A nanobody against a streptococcal CAT RNA-binding domain

A phenylalanine stands in the middle of this site, on a strand that offers a binder both an aromatic ring and backbone groups for hydrogen bonding. The target is a CAT RNA-binding domain-containing protein from Streptococcaceae, possibly just one domain of it, and the binder is a 126-residue nanobody. The structures and binding effects described here all come from computation, and none has been measured.

Target sequence: MQISKILNNNVVITEKDQAEVVAMGRGLAFGKKIGDQIAVDKIEKFYTLKGDESSRVDELYDELSFNA

Starting nanobody: QVQLQESGGGLVQAGGSLRLSCAASGNTSSIIFMGWYRQAPGKERELVASIWSNGSIDYADSVKGRFTISRDNAKNTVYLQMNSLKPEDTAVYYCAALVIPSSSRSGRLLNVKFYWGQGTQVTVSS

Numbering runs sequentially along each chain and follows no antibody scheme. That phenylalanine is the target's Phe46. In the starting model, the binder's CDR3 lies along its strand, with Arg108, Leu110 and Val112 making backbone hydrogen bonds to the target's Thr48, Phe46 and Glu44, respectively. The binder's Phe33, Trp52, Leu98 and Phe114 gather around the target's Val40, while other parts of the CDRs reach the target's C-terminal stretch. Each design is made from the running best, initially this starting nanobody, and compared with it.

With Tyr59Ile, the binder is predicted to rank alongside the running best. Neither side chain at this CDR2 position makes a lasting contact with the target, so the interface probably has little way to register the swap. The edit is not kept.

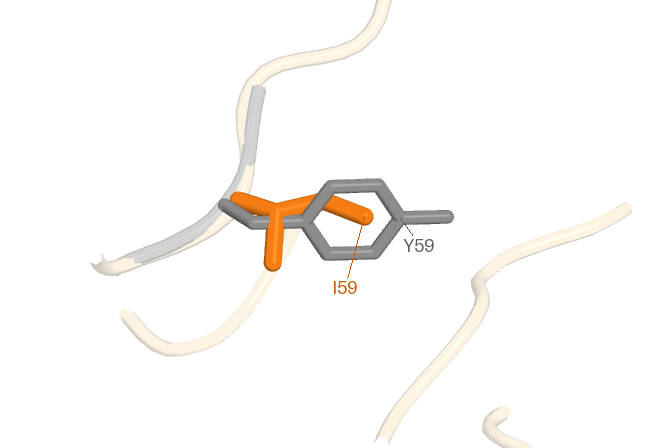
Tyr59Ile, with the old binder overlaid on the new pose and no target residue near enough to draw; close-ups show old side chains in gray, new ones in orange and target residues in blue. Each close-up shows one of several predicted models, with close polar atoms joined by dashes; the discussion ignores those that don't recur across predictions.

The modelled interface with Ile32Leu is about as good as that of the running best. In CDR1, isoleucine rests against the target's Leu64 and Ser65, whereas leucine meets Phe46 in a shifted pose. One nonpolar contact seems to substitute for another, and Ile32 stays.

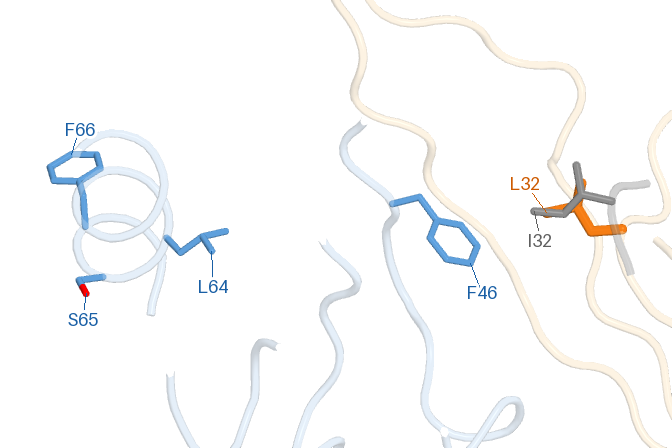
Ile32Leu with the target's Phe46, Leu64, Ser65 and Phe66.

Val112Ala is expected to leave complex formation essentially unaffected. Alanine gives up this CDR3 valine's packing against the target's Ile43, Glu44 and Phe46, but keeps the backbone bond to Glu44. The pose shifts: the binder's Ile100 reaches Phe46, Ser106 meets Thr48, and Gly107 takes over the Thr48 backbone bond from Arg108, which also leaves Tyr47. These new contacts may compensate for the smaller side chain. Valine is retained.

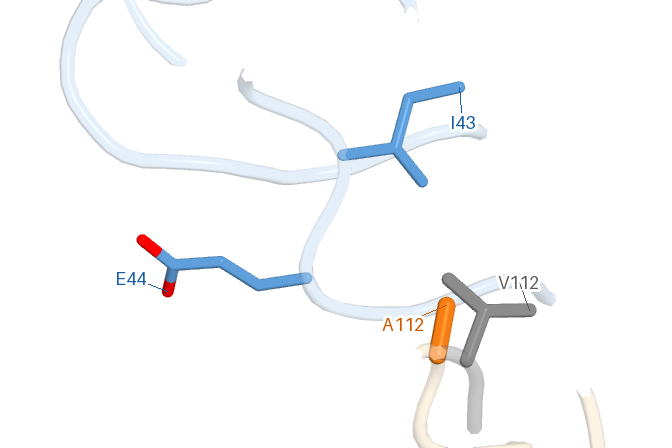
Val112Ala beside the target's Ile43 and Glu44, with the old binder overlaid on the new pose.

With Ile32Phe and Leu109Asp, the binder is predicted to rank far below the running best. No reliable pose emerges, so we have only the old contacts to reason from. A bulky ring may crowd CDR1 near the target's Leu64 and Ser65, and a carboxylate is a poor substitute for the CDR3 leucine lying against Lys45 and Tyr47, even with a lysine nearby. Either could be responsible, and both are dropped.

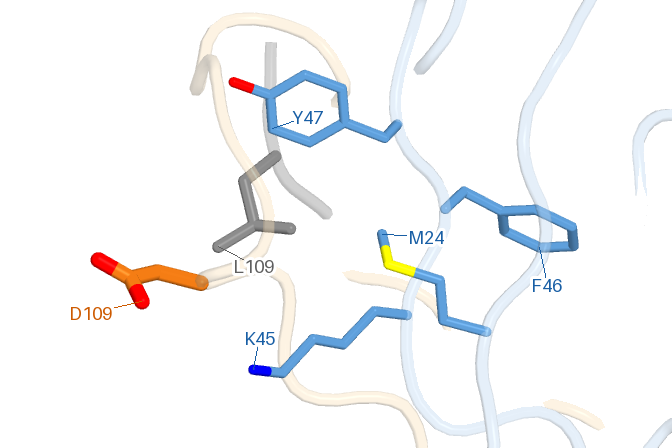
Leu109Asp overlaid on the earlier pose, with the target's Met24, Lys45, Phe46 and Tyr47.

The computed interface with Ile32Leu and Phe114Trp is far worse than that of the running best, and the binder cannot be placed with confidence. Ile32Leu was tolerated alone, so suspicion falls on the tryptophan or on the combination. Phe114, in CDR3, fits against the target's Val40 and Asp41, where an indole may be too large. Neither edit is kept.

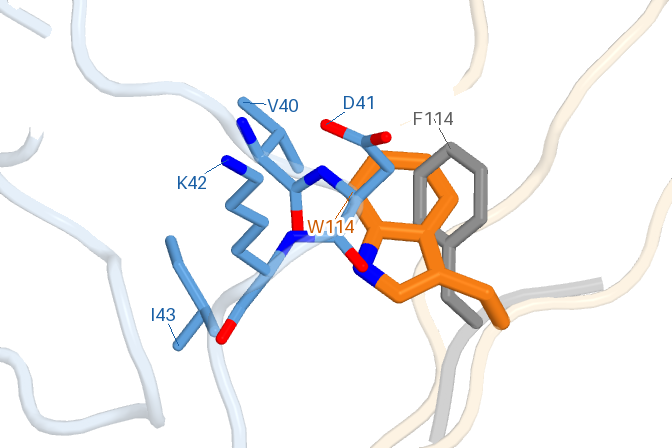
Phe114Trp overlaid on the earlier pose, with the target's Val40, Asp41, Lys42 and Ile43.

Phe33Tyr with Ile51Leu makes little predicted difference to complex formation. The CDR1 ring stays against the target's Val40 with its added hydroxyl. In CDR2, leucine reaches the target's Phe66, where isoleucine had no lasting contact, and the binder's Asn111 now leans on Lys45. The extra contacts bring no evident benefit, and the running best stands.

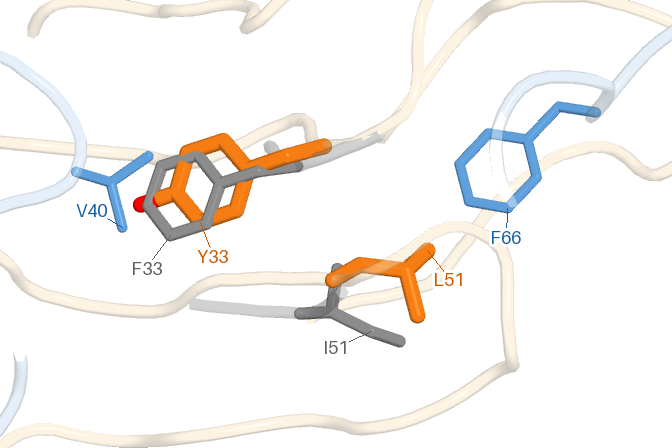
Phe33Tyr and Ile51Leu with the target's Val40 and Phe66.

With Arg108Leu, the binder is predicted to rank below the running best. Leucine preserves this CDR3 position's packing on the target's Tyr47 and its backbone bond to Thr48. It loses the salt bridge to Glu53, the hydrogen bond to the Leu49 backbone and the packing on Thr48. Arginine's polar tip evidently contributes something a short hydrocarbon cannot, and it stays.

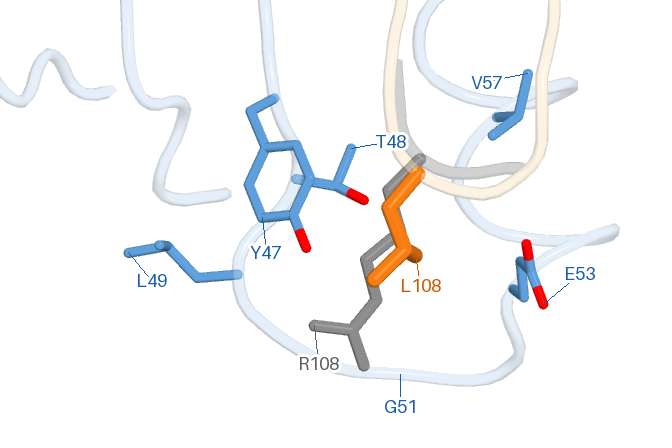
Arg108Leu with the target's Tyr47, Thr48, Leu49, Gly51, Glu53 and Val57.

The modelled interface with Ile31Val and Leu98Gly is much poorer than that of the running best, with no trustworthy pose. Ile31, in CDR1, had both packing and a backbone bond with the target's Phe66, and Leu98, in CDR3, covered Val40. Removing a whole leucine side chain seems more disruptive than trimming one carbon from isoleucine, but the two are not separated here. Both are discarded.

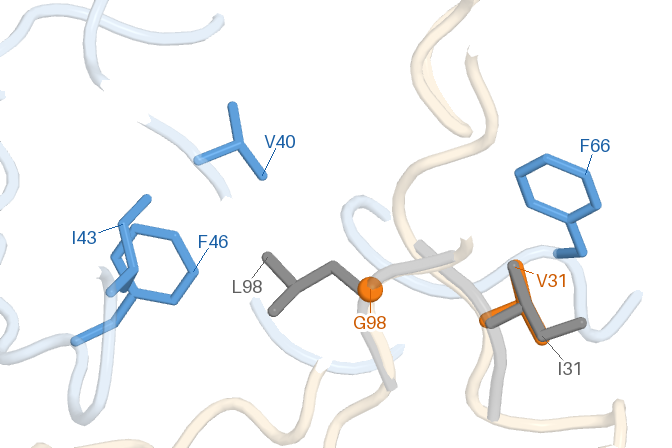
Leu98Gly and Ile31Val overlaid on the earlier pose, with the target's Val40, Ile43, Phe46 and Phe66.

Leu110Ile is predicted to favor complex formation. Isoleucine keeps the CDR3 backbone bond to the target's Phe46 but no longer packs against that residue, so the local contacts do not explain the gain. The pose shifts, and the binder's Leu98 now touches Phe46 as well as Val40. Beta-branched residues favor extended backbones, which may help CDR3 pair with the target strand. This design becomes the running best.

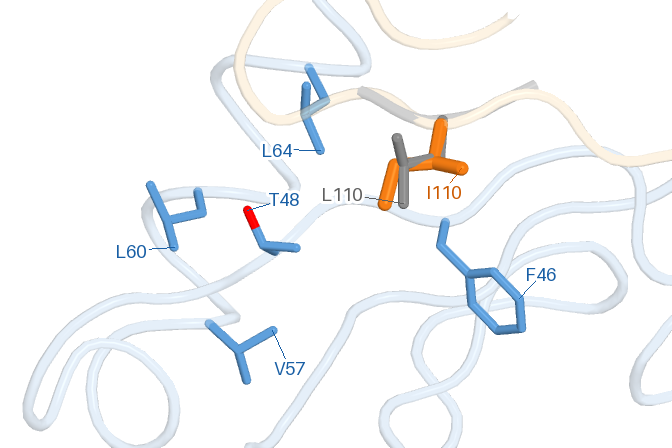
Leu110Ile with the target's Phe46, Thr48, Val57, Leu60 and Leu64.

With Leu98Tyr and Ile110Tyr, the binder is expected to rank far below the new running best, and its placement is uncertain. Both original CDR3 residues adjoin the target's Phe46, one through its side chain and the other through its backbone. Two large phenolic rings could overfill that space, though either might be enough. Leu98 and Ile110 remain.

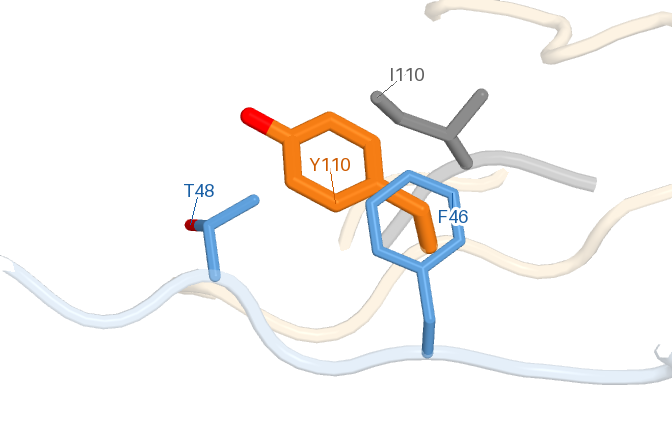
Ile110Tyr with the target's Phe46 and Thr48.

The computed interface with Asn54Asp is roughly equal to that of the running best. This CDR2 asparagine only grazes the target's Asp17, and aspartate brings a second negative charge close to it. Any repulsion seems to matter little, perhaps because the contact is peripheral. The edit is not taken forward.

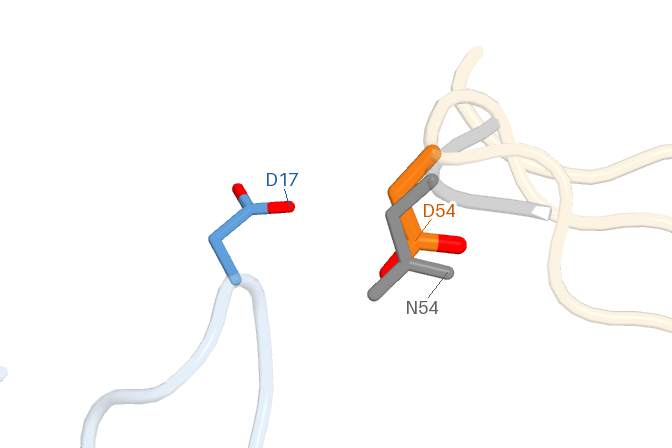
Asn54Asp with the target's Asp17.

Val112Ala with Phe114Met is predicted to strongly disfavor complex formation. Alanine keeps the backbone bond to the target's Glu44 and touches Phe46, but loses the packing on Ile43 and Glu44. Methionine still meets Val40 and Asp41, and the binder's Ile32 and Ile100 gain contact with Phe46. Shrinking one side chain and replacing its neighbor's rigid ring may loosen this patch too much. Val112Ala was tolerated before Leu110Ile was in place, so methionine cannot simply take the blame. Both edits are dropped.

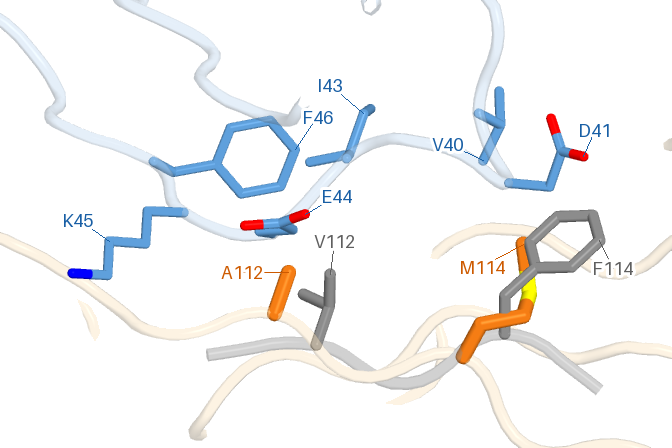
Val112Ala and Phe114Met with the target's Val40, Asp41, Ile43, Glu44, Lys45 and Phe46.

With Leu98His, the binder is predicted to rank far below the running best, and no dependable pose is found. Here the position is tested alone. Leucine bridges the target's Val40 and Phe46, and a flat, polar imidazole probably suits neither the shape nor the chemistry of that greasy spot. Leucine stays.

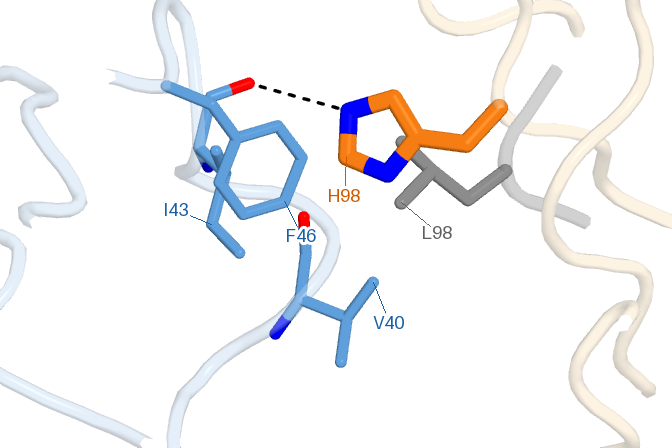
Leu98His with the target's Val40, Ile43 and Phe46.

The modelled interface with Trp52Leu and Leu109Phe is far weaker than that of the running best, again without a credible pose. The CDR2 tryptophan spanned the target's Met1 and Val40, an area leucine may be too small to cover. Meanwhile, phenylalanine adds bulk where Leu109 lay against Lys45. Their effects cannot be told apart, and neither is kept.

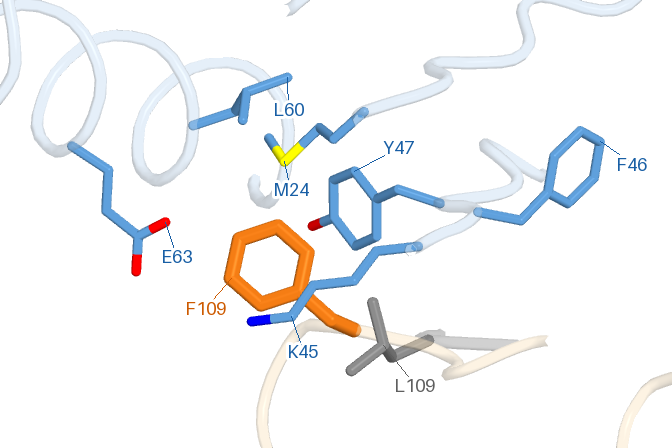
Leu109Phe with the target's Met24, Lys45, Phe46, Tyr47, Leu60 and Glu63.

Asp58Asn with Ile110Gly is expected to hinder complex formation severely, and the model settles on no convincing arrangement. The binder's Asp58, in CDR2, only brushes the target's Met1 and Gln37, so glycine is the likelier culprit. It can still form a backbone bond with Phe46 in principle, but its flexibility may undermine the strand pairing. The pair is rejected.

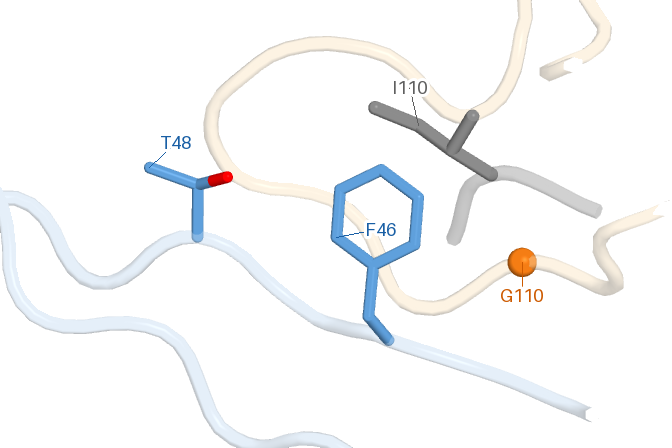
Ile110Gly with the target's Phe46 and Thr48.

With Asp58Gln and Leu98Thr, the binder is predicted to rank far below the running best. Glutamine reaches the target's Gln37, while threonine keeps Val40 but loses Phe46. The binder's Ile100 moves onto Phe46, Ser106 and Gly107 engage Thr48, and Arg108 loses its Tyr47 packing and Thr48 backbone bond. A similar rearrangement was harmless with Val112Ala, so I suspect the smaller, more polar residue at 98, though it is not isolated. The running best is unchanged.

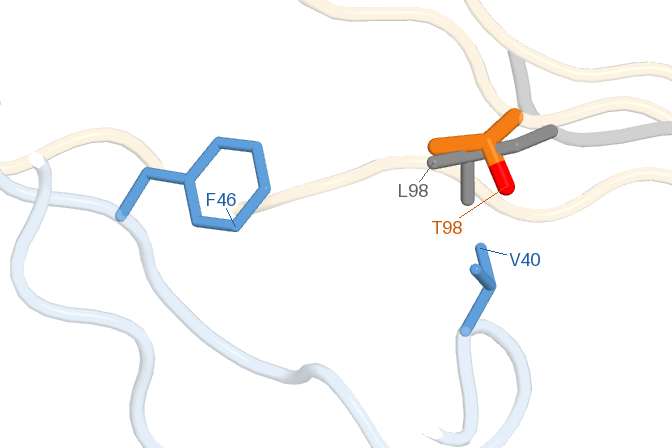
Leu98Thr with the target's Val40 and Phe46.

The computed interface with Arg108Lys and Asn111Val is worse than that of the running best. Lysine keeps the salt bridge to the target's Glu53, the packing on Tyr47 and the Thr48 bonds. It gains packing on Glu53 and loses arginine's contact with the like-charged Lys50. At 111, also in CDR3, both residues merely skim Glu44 and Lys45. The contacts offer no clear explanation: arginine's broad guanidinium may matter beyond its charge, or valine may carry the cost. Neither edit is retained.

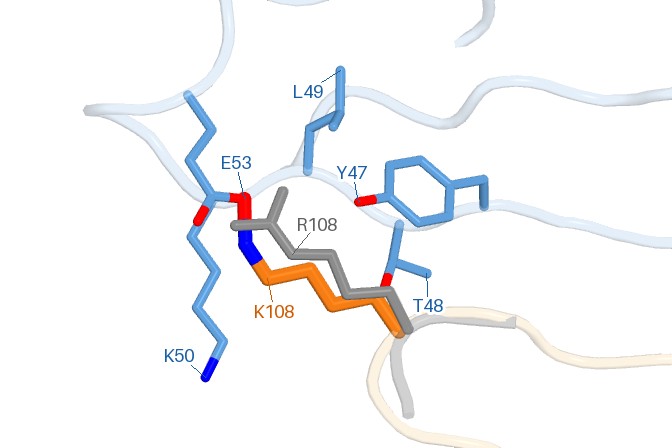
Arg108Lys with the target's Tyr47, Thr48, Leu49, Lys50 and Glu53.

Phe33Tyr with Pro101Ile is predicted to promote complex formation. Tyrosine lies against the target's Val40 as phenylalanine did, and neither residue at 101 has a lasting target contact. The binder's Arg108 gains a hydrogen bond to the Thr48 backbone, while its Trp116 loses contact with Asp41. Replacing proline may let CDR3 settle differently, but neither edit was tested alone, so the credit is shared. Both are carried forward.

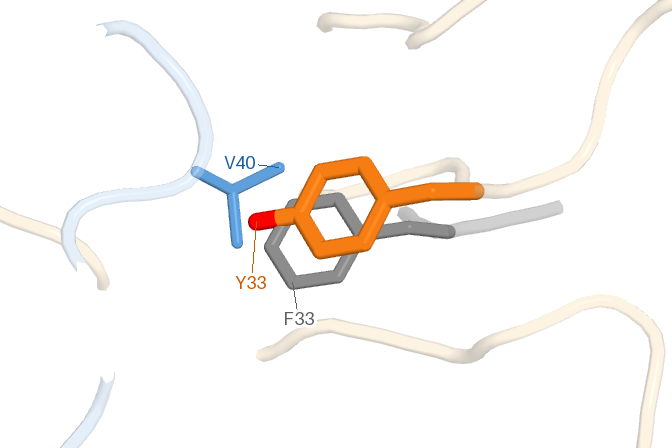
Phe33Tyr with the target's Val40.

That design is the best overall. It carries Phe33Tyr, Pro101Ile and Leu110Ile, has a confidently modelled interface, and is predicted to bind far better than the starting nanobody.

Final nanobody: QVQLQESGGGLVQAGGSLRLSCAASGNTSSIIYMGWYRQAPGKERELVASIWSNGSIDYADSVKGRFTISRDNAKNTVYLQMNSLKPEDTAVYYCAALVIISSSRSGRLINVKFYWGQGTQVTVSS

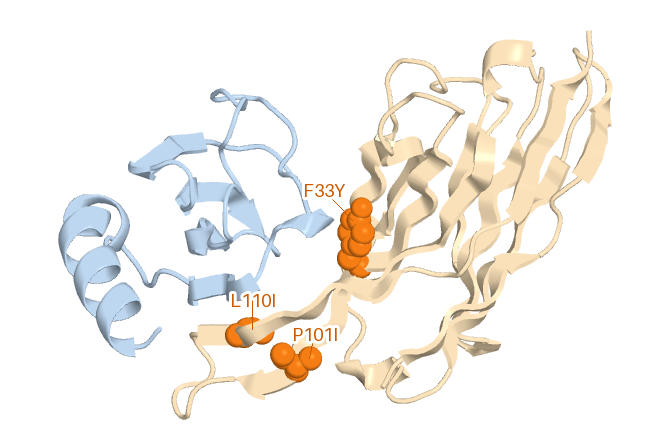
The whole final complex, with the target in pale blue, the binder in pale orange and the side chains that differ from the start as orange spheres.

The predictions favor a binder that pairs CDR3 with the target's strand, through backbone bonds from position 108 to Thr48, 110 to Phe46 and 112 to Glu44. At 110 they prefer isoleucine to leucine. At 108 they favor arginine, which can lie against the target's Tyr47, hydrogen-bond to Thr48 and form a salt bridge with Glu53. Leu109 and Val112 supply nonpolar packing along the strand, although alanine at 112 was tolerated in the starting design.

They also favor a close hydrophobic cover over the target's Val40 and Phe46. The clearest requirement is the binder's Leu98, since every design that replaced it fared far worse, whether with something smaller, larger or more polar. Around it, the best design has aromatic rings at 33, 52 and 114, with phenylalanine the safest choice at 114. Binder positions 54 and 59 appear more forgiving. What the predictions discourage is polarity at 98 and loss of arginine at 108, and, on the weaker evidence of paired edits, glycine or tyrosine at 110, aspartate or phenylalanine at 109, and a smaller side chain in place of Trp52.